Mutating an antibody Fv against HypA

A phenylalanine, set just after a pair of aspartates in a loop, marked the binding site on HypA, a bacterial hydrogenase maturation factor. That loop offered a binder both greasy surface and negative charge. All structures here were modeled, and the effects on binding are estimates that no experiment has checked.

HypA sequence: MHEMAIAQSIIEIVEREARKHNSSGVRKVKVQIGEFSGVVKEALEFSFEIAKSGTVAENAELEIEIVEFKARCKVCGFEINGVDDFNLFCSRCGDPMEIVSGREMRVEYIEIE

Starting Fv: VH: QVQLQQSGADLVRPGASVKLSCTASGFDITGYNIHWVKQRPEQGLEWIGRIYPGFGVAKYAPKFQDKATLTADTSSNTAYLQLSSLTSEDTAVYYCGRLYRIASWGQGTTLTVSS VL: DIVMTQSQKLMSTSVGDRVSITCKASQIIELGLAWYQQKPGQSPKPLIYLTSRRHTGVPDRFTGSGSGTDFTLTINNVQSDDLADYFCLQAISPTSTFGAGTKLELK

Backbone model:
């Protein structure tokens, strides 16, 4: 259900972009999904197949790029990559971490006919 | 292949101190937090603290601030939990572990404090 | 410290059932919640991290959900091998905290 709402939002973005280019068909939709977004890739793929029916994206391929979680301490520069030790406080100095990537949910580009 | 091997069961008297060990294989402990967890008989899990051996920095739950000391020897790839001023309340199984995606837990060390 | 509350201490079920185990945080912890399974005499076994991601080897009948302060572990088509204690854990703050646990047993 959560992924269905996201898939519908993607379709709305795709339709707007296709209209800007006067295109009646979309071949590919490239999406970035963060590792720390809560979005399940396979569920989004399933939801997109349902949501795209009867739209300009009916025949589109959905390509999902998973963006790795990354955070950096603003004070000492210590970085973490991935979610092995998910903690929003720095292991070196204890200060809050700044999330650099991993929360993405966006259409990167589309390819039109 | 990631494993944590803990020291064997120990029986100690009240008032003593004990040092429990946790040796890693399949990864270098300097790159990860090593967590310690206490479980009293037929009770739940209590988080004691964590250490990041690469920096030698430890954090503790408030309950354990004056009870536990976390250290590590990076050359032997081993983390340690030292417990001081032992009482019967310290009788428990103690686990070491990594959390989240590459979670791995040791087999546990049973500590018995008996007067 | 962030208090993690598992209001269900004991749940009775039958093989084939769907069960939901809840965990509530005393403050917002975003996606920083994990679930562990523990059988008598064994170390805790990881099930779920980051609220919804299954660990390697965990059957897909285990699903995690929730956000903010309210989290759920759902077990579909319960098997006898699933009878165990289940603990939630937050690790988003400087210190981590476990829930008190929920025991799942057969009716």
């Amino acid at each position: 259900m959560h992924e269905m709402a996201i898939a519908q939002s993607i379709i709305e973005i795709v339709e707007r972009e296709a209209r800007k280019h006067n295109s009646s068909g979309v071949r590919k939709v490239k999406v970035q999904i963060g590792e720390f977004s809560g979005v399940v890739k396979e569920a989004l793929e399933f939801s997109f197949e349902i949501a795209k029916s009867g739209t300009v994206a009916e025949n589109a391929e959905l390509e999902i790029e998973i963006v790795e979680f990354k955070a950096r301490c603003k004070v000492c520069g210590f970085e973490i990559n991935g979610v092995d030790d998910f903690n929003l406080f720095c292991s070196r100095c204890g200060d809050p971490m700044e999330i650099v990537s991993g929360r993405e949910m966006r259409v990167e580009y589309i390819e039109i006919e | 292949q990631v494993q944590l091997q803990q020291s064997g069961a120990d029986l100690v008297r009240p008032g003593a101190s004990v040092k429990l060990s946790c040796t890693a294989s399949g990864f270098d402990i300097t790159g990860y937090n090593i967590h310690w967890v206490k479980q009293r008989p037929e009770q739940g899990l209590e988080w004691i603290g964590r250490i990041y051996p690469g920096f030698g920095v430890a954090k503790y739950a408030p309950k354990f601030q004056d009870k536990a000391t976390l250290t590590a020897d990076t050359s032997s790839n081993t983390a340690y939990l030292q417990l001081s001023s032992l009482t019967s309340e310290d009788t428990a199984v103690y686990y070491c572990g990594r959390l989240y995606r590459i979670a791995s837990w040791g087999q546990g060390t049973t500590l018995t404090v008996s007067s | 410290d962030i208090v993690m509350t598992q209001s269900q201490k004991l749940m009775s079920t039958s093989v084939g059932d769907r069960v939901s185990i809840t965990c509530k945080a005393s403050q917002i912890i975003e996606l920083g919640l994990a679930w562990y399974q523990q059988k008598p005499g064994q170390s805790p076994k990881p099930l779920i991290y980051l609220t919804s991601r299954r660990h390697t080897g965990v059957p897909d009948r285990f699903t995690g959900s929730g956000s903010g302060t309210d989290f759920t572990l759902t077990i579909n088509n319960v098997q006898s091998d699933d009878l165990a204690d289940y603990f939630c854990l937050q690790a988003i703050s400087p210190t981590s905290t476990f829930g008190a646990g929920t025991k799942l047993e057969l009716k």

Numbering runs sequentially along each chain and follows no antibody scheme. Binder residues carry the prefix VH or VL, and unprefixed residues belong to HypA. Each mutant was built on the baseline, the best design up to that point, and compared with it.

The first mutant paired VH F55E with VH V57T in CDR-H2. VH Phe55 had packed on Phe78 and Arg92, while VH Val57 had only grazed Ser91 and Arg92. In the prediction, the pair appeared severely detrimental to binding. No reliable pose emerged. Glutamate might have paired with Arg92, but it could hardly replace a ring against Phe78.

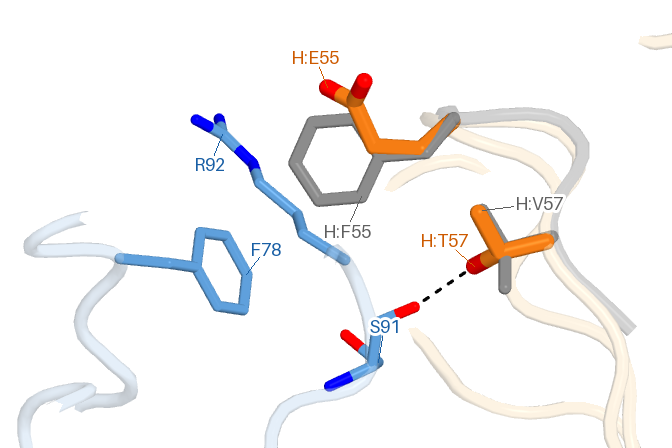
VH F55E and VH V57T near Phe78, Ser91 and Arg92, with old side chains in gray, new ones in orange and target residues in blue. These views use one predicted model apiece and draw its polar contacts as dashes; the text goes by what most predictions agree on, which may be fewer bonds.

Next came VH N33H, VH V57F and VL I92F. VH Asn33 had hydrogen-bonded to Asp85 and Ser91, VH Val57 had been peripheral, and VL Ile92 had rested on Phe86 and Leu88. Predicted affinity stood far below that of the baseline. The complex could not be modeled with confidence. All three side chains grew, so crowding was plausible, but no single culprit could be identified.

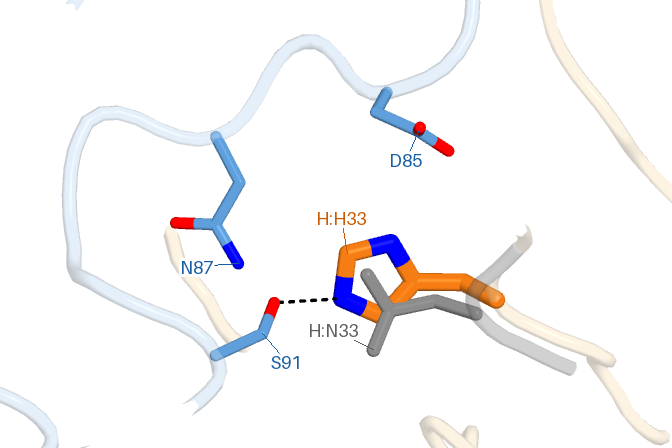
VH N33H with Asp85, Asn87 and Ser91.

VH G54E, VH V57N and VL I92Y were tried together. VH Gly54 had made no steady contact, VH Val57 had brushed Ser91 and Arg92, and VL Ile92 had lain against Phe86 and Leu88. As a result of these mutations, predicted affinity was lost. VH Asn57 hydrogen-bonded to the backbone of Ser91 and Arg92, but VH Glu54 found no partner and VL Tyr92 only skimmed the target. The new bonds perhaps failed to repay the lost hydrophobic packing.

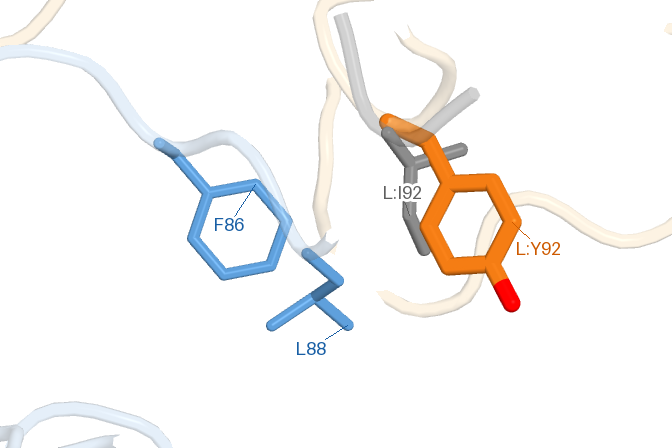
VL I92Y beside Phe86 and Leu88.

VL R53T was combined with VL I92L. VL Arg53 had packed on Glu35 and hydrogen-bonded to its backbone, and VL Ile92 had touched Phe86 and Leu88. This mutant's affinity was estimated to be close to the baseline's, and it was not kept. Leucine preserved the isoleucine's contacts, while VL Thr53 made no steady ones, suggesting that the arginine was dispensable.

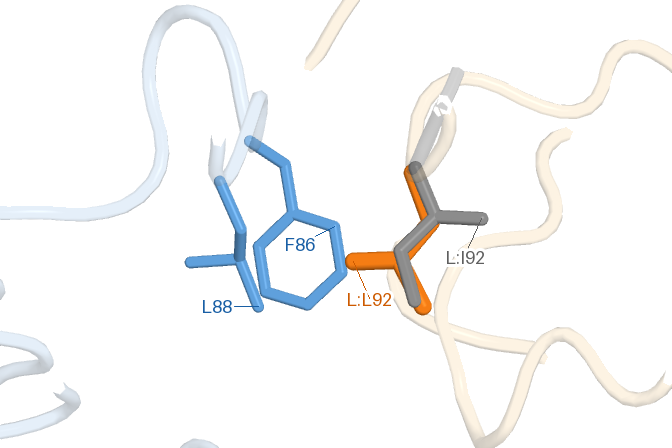
VL I92L against Phe86 and Leu88.

Another mutant carried VH Y52F and VH I102F. VH Tyr52 had packed on Phe78 and Ser91, and VH Ile102 on Asp84. The pair was expected to weaken binding. Both phenylalanines kept the same partners, so the contacts did not explain the decline.

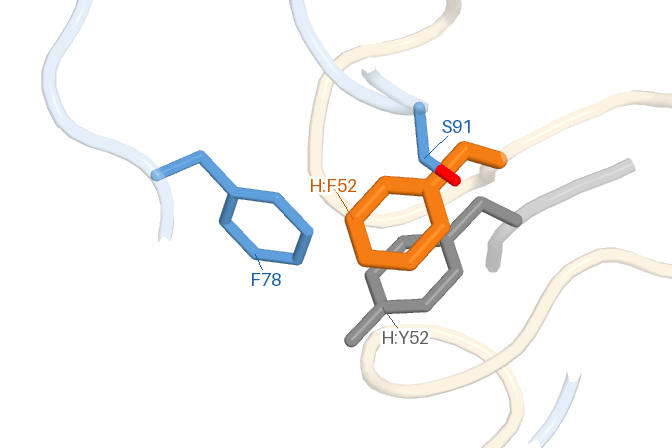
VH Y52F with Phe78 and Ser91.

VH R50H and VH Y52M changed an arginine that had lightly touched Asn87 and Phe89, and the tyrosine lying on Phe78 and Ser91. They appeared strongly detrimental to predicted binding. The model gave no trustworthy pose. A flexible methionine may have been a poor substitute for the flat ring, and histidine lacked arginine's reach and dependable charge.

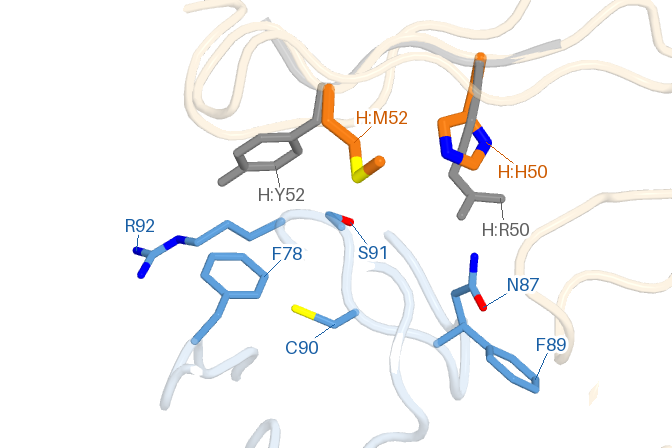
VH Y52M and VH R50H, laid onto the baseline's pose, near Phe78, Asn87, Phe89 and Ser91.

In CDR-L2, VL L50I was paired with VL R53Y. VL Leu50 had packed on Phe36, Val83 and Phe86, and VL Arg53 had engaged Glu35. Computed affinity stood about level with the baseline, which remained in place. VL Ile50 traded Phe86 for Glu35, and VL Tyr53 reproduced the arginine's backbone hydrogen bond. That bond evidently needed no positive charge.

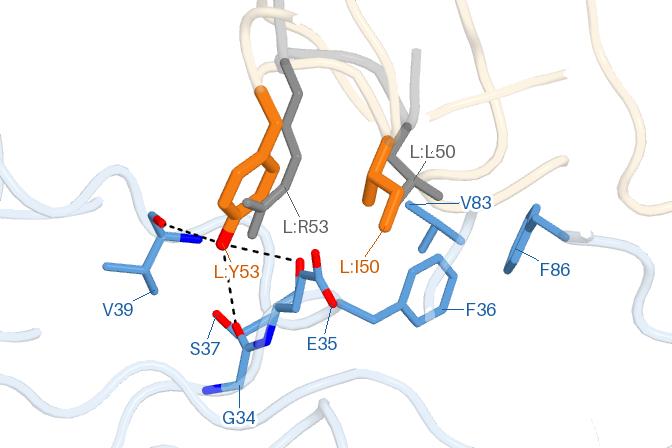
VL R53Y and VL L50I among Glu35, Phe36, Val83 and Phe86.

VH Y100M, VH I102L and VL P94Q altered both CDR3 loops. VH Tyr100 had rested on Phe86, VH Ile102 on Asp84, and VL Pro94 on Phe89. With these mutations, predicted affinity was gained, and all three entered the baseline. VH Met100 lay along Asp84, Asp85 and Phe86, and both it and VH Leu102 made backbone hydrogen bonds with Asp84. VL Gln94 kept Phe89 and bonded to the backbone of Gly94. Although VH Arg101 lost its salt bridge to Asp84, a closer fit along the loop probably compensated.

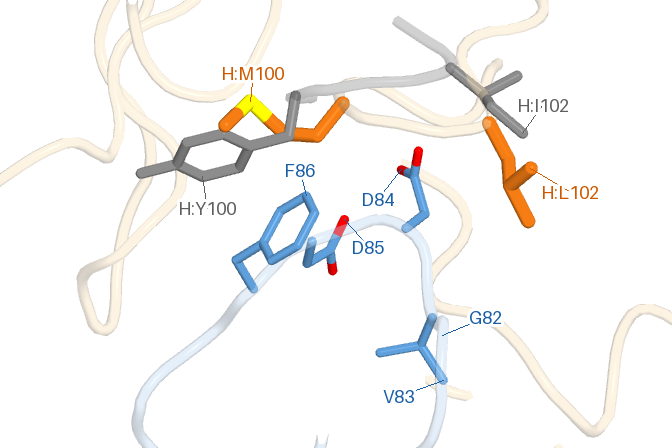
VH Y100M and VH I102L along Val83, Asp84, Asp85 and Phe86.

VH R50T and VH Y52V followed. VH Arg50 now grazed Asp85 and Asn87, and VH Tyr52 still packed on Phe78 and Ser91. The mutant's affinity was estimated to be far lower than the baseline's. It could not be placed confidently on HypA. Both replacements were short and branched, and probably could not span the gap to the target.

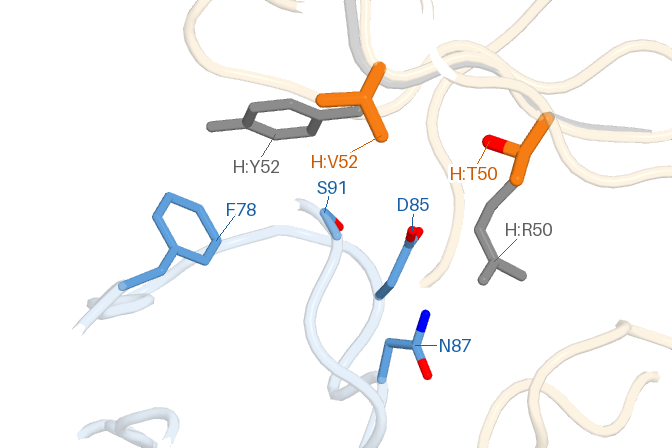
VH Y52V and VH R50T, laid onto the baseline's pose, with Phe78, Asp85, Asn87 and Ser91.

The next mutant held VH Y32K, VH N33H and VL R53Q. VH Tyr32 had lacked a steady contact, VH Asn33 had bonded to Asp85 and Ser91, and VL Arg53 to the backbone of Gly34 and Glu35. The set was expected to improve binding greatly, and it became the baseline. VH Lys32 packed on Asp85, bringing positive charge near the acidic loop. VH His33 kept the asparagine's bonds, added a backbone bond to Asp85, and packed on Asp85 and Phe86. VL Gln53 bonded to the backbone of Val39. Fuller coverage of Asp85 was a plausible cause, and VH N33H alone now seemed unlikely to explain the second mutant's decline.

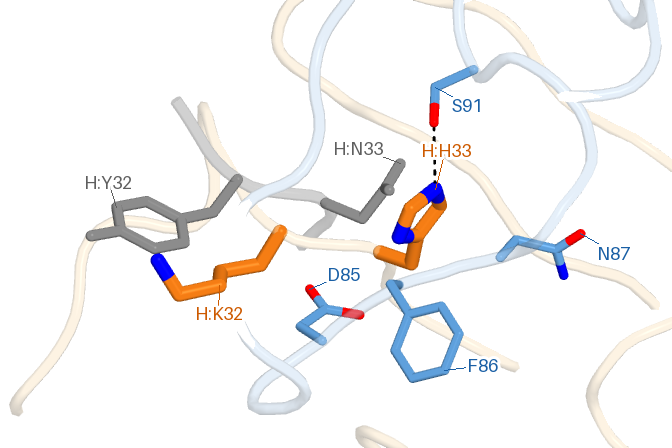
VH N33H and VH Y32K around Asp85, Phe86, Asn87 and Ser91.

VH V57F and VL I92F were then revisited. In this baseline, VH Val57 packed on Arg92, and VL Ile92 on Phe36, Phe86 and Leu88. The pair appeared highly detrimental to modeled binding. VH Phe57 shifted to Ser91, Cys93 and Gly94, and VL Phe92 retained only Phe86. VH His33 lost Phe86, and VH Leu102 lost its backbone bond to Asp84, suggesting that the added bulk had displaced the central loop.

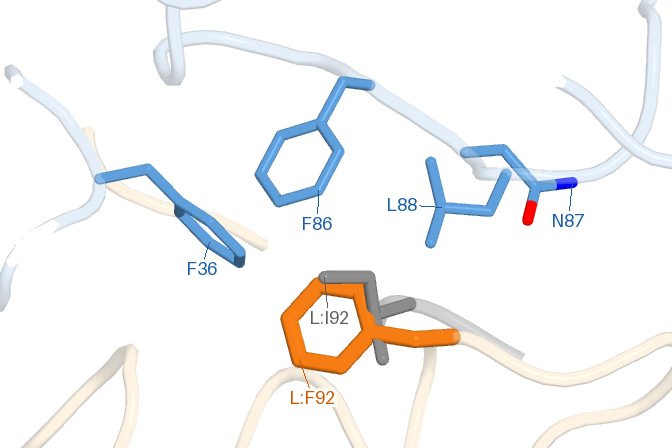
VL I92F near Phe36, Phe86, Asn87 and Leu88.

VL I92F was also paired with VL G32P. VL Gly32 had made no steady contact, whereas VL Ile92 had touched Phe36, Phe86 and Leu88. Predicted affinity stood above that of the baseline, and both mutations were carried forward. VL Pro32 packed on Phe36 and Leu88, VL Phe92 settled on Leu88, and VH Arg98 gained a salt bridge to Asp85. Proline probably filled vacant hydrophobic space and may have stiffened CDR-L1. Phenylalanine was thus acceptable at VL 92 in this setting, casting suspicion on VH V57F in the preceding mutant.

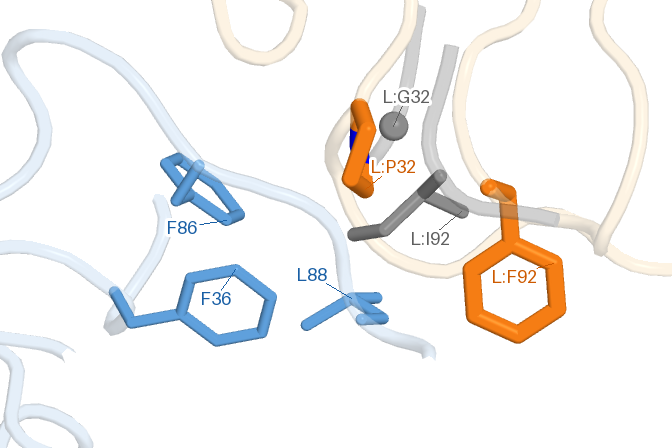
VL I92F and VL G32P with Phe36, Phe86 and Leu88.

VL P32D, VL Y49N and VL S52D came next. VL Pro32 had sat on Phe36 and Leu88, the framework residue VL Tyr49 had brushed Val83, and VL Ser52 had skimmed Gly38 and Val40. As a result of the three changes, much predicted affinity was lost. No dependable pose was found. Burying aspartate against hydrophobic side chains would be costly, though the other mutations could also have been responsible.

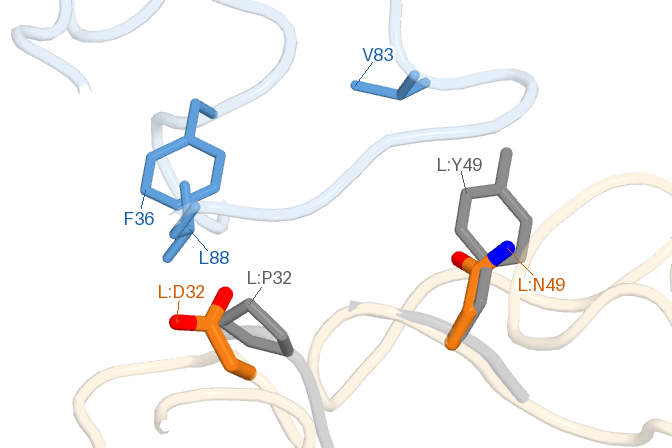
VL P32D and VL Y49N, laid onto the baseline's pose, near Phe36, Val83 and Leu88.

VL L50A and VL S93K replaced a leucine packed on Val83 and Phe86 and a serine at the fringe of Asn87 and Phe89. Affinity was estimated to be much lower than the baseline's. VL Ala50 touched only Phe36, VL Lys93 stayed peripheral, and VH Lys32 and VH His33 lost packing on the central loop. Since isoleucine had been tolerated at VL 50, the likeliest explanation was lost hydrophobic bulk.

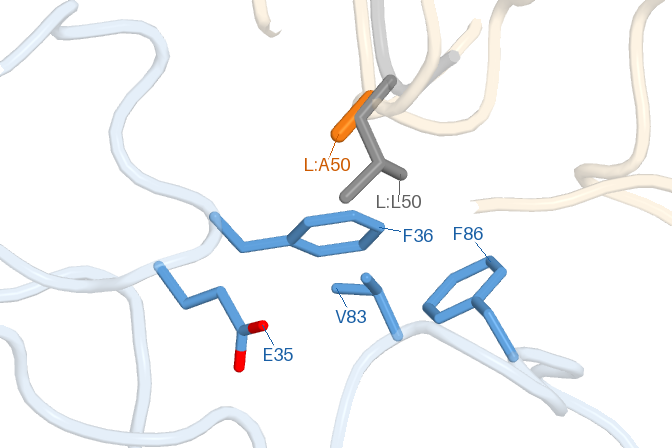
VL L50A with Glu35, Phe36, Val83 and Phe86.

VH H33F, VH R50M and VH R101Y were made together. VH His33 had bonded to Asp85 and Ser91, VH Arg50 had packed on Asn87, and VH Arg101 had gripped Val83 and Asp84 through backbone bonds and a restored salt bridge to the aspartate. The trio was expected to weaken binding sharply. VH Phe33 kept the backbone bond but lost the side-chain ones, VH Met50 scarcely reached Asn87, and VH Tyr101 could form no salt bridge. Stripping polar partners from an acidic loop probably accounted for the drop.

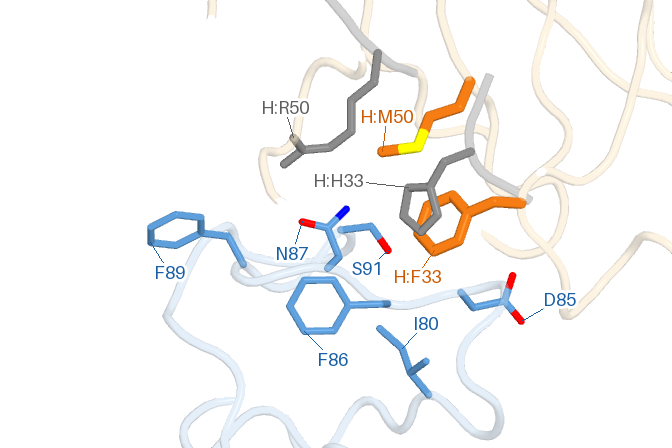
VH H33F and VH R50M near Asp85, Phe86, Asn87 and Ser91.

VH L99M was combined with VL Y49N and VL S52D. The old residues had made only glancing contacts, VH Leu99 with Asp84 and Asp85, VL Tyr49 with Val83, and VL Ser52 with Gly38 and Val40. The mutations appeared very detrimental to predicted binding. VH Met99 remained marginal, VL Asn49 lost touch, and VL Asp52 pressed against hydrophobic Val40. The salt bridge from VH Arg98 to Asp85 also disappeared. Both mutants containing this VL pair fared badly, perhaps from misplaced charge or lost framework support.

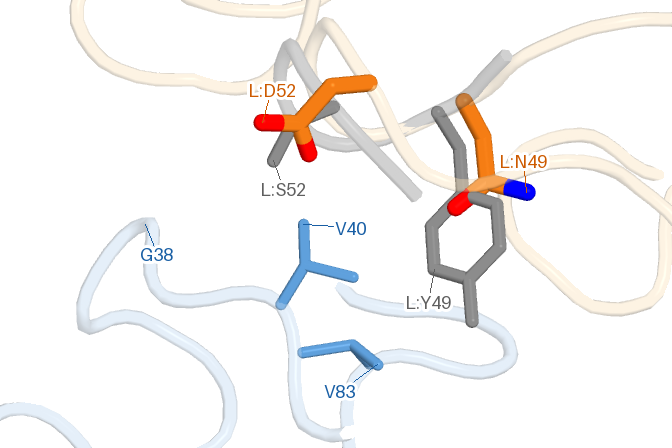
VL S52D and VL Y49N beside Gly38, Val40 and Val83.

The best design was therefore the baseline established by VL G32P and VL I92F, which also carried VH Y32K, N33H, Y100M and I102L, and VL R53Q and P94Q. Its interface was modeled confidently, and its predicted binding was far better than that of the starting Fv.

Final Fv: VH: QVQLQQSGADLVRPGASVKLSCTASGFDITGKHIHWVKQRPEQGLEWIGRIYPGFGVAKYAPKFQDKATLTADTSSNTAYLQLSSLTSEDTAVYYCGRLMRLASWGQGTTLTVSS VL: DIVMTQSQKLMSTSVGDRVSITCKASQIIELPLAWYQQKPGQSPKPLIYLTSQRHTGVPDRFTGSGSGTDFTLTINNVQSDDLADYFCLQAFSQTSTFGAGTKLELK

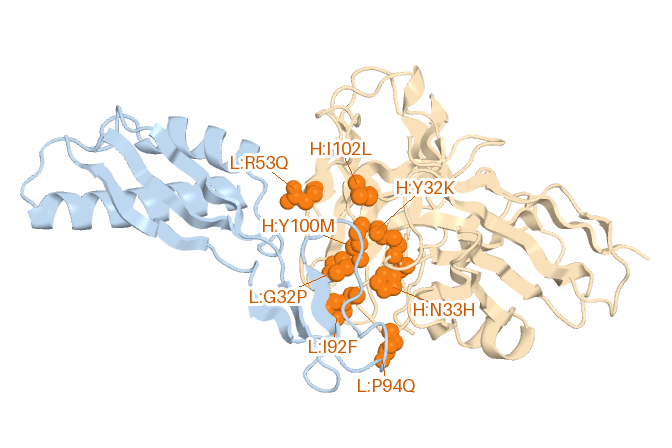
The final complex, with HypA in pale blue, the Fv in pale orange and side chains that differ from the start as orange spheres.

Overall, the predictions favored a binder that met the loop from Val83 to Phe89 with two kinds of chemistry. Asp84 and Asp85 suited positive or hydrogen-bonding side chains, supplied by VH Lys32, His33, Arg98 and Arg101, along with backbone bonds and close packing from the CDR-H3 stretch spanning VH Met100 to Leu102. Phe36, Val83, Phe86 and Leu88 suited hydrophobic partners, supplied by VL Leu31, Pro32, Leu50 and Phe92. At the edges, VH Tyr52 and Phe55 covered Phe78, VH Arg50 met Asn87, VL Glu30 paired with Arg103, and VL Gln53 and Gln94 bonded to target backbone. VL 53 accepted varied side chains.

The predictions disfavored mutants that removed the rings facing Phe78, replaced VH Arg50 or VH Val57, shrank VL 50, put aspartate against hydrophobic surface, or took polar partners away from Asp84 and Asp85. Because mutations always came in groups, these preferences were firmer for combinations than for any single residue.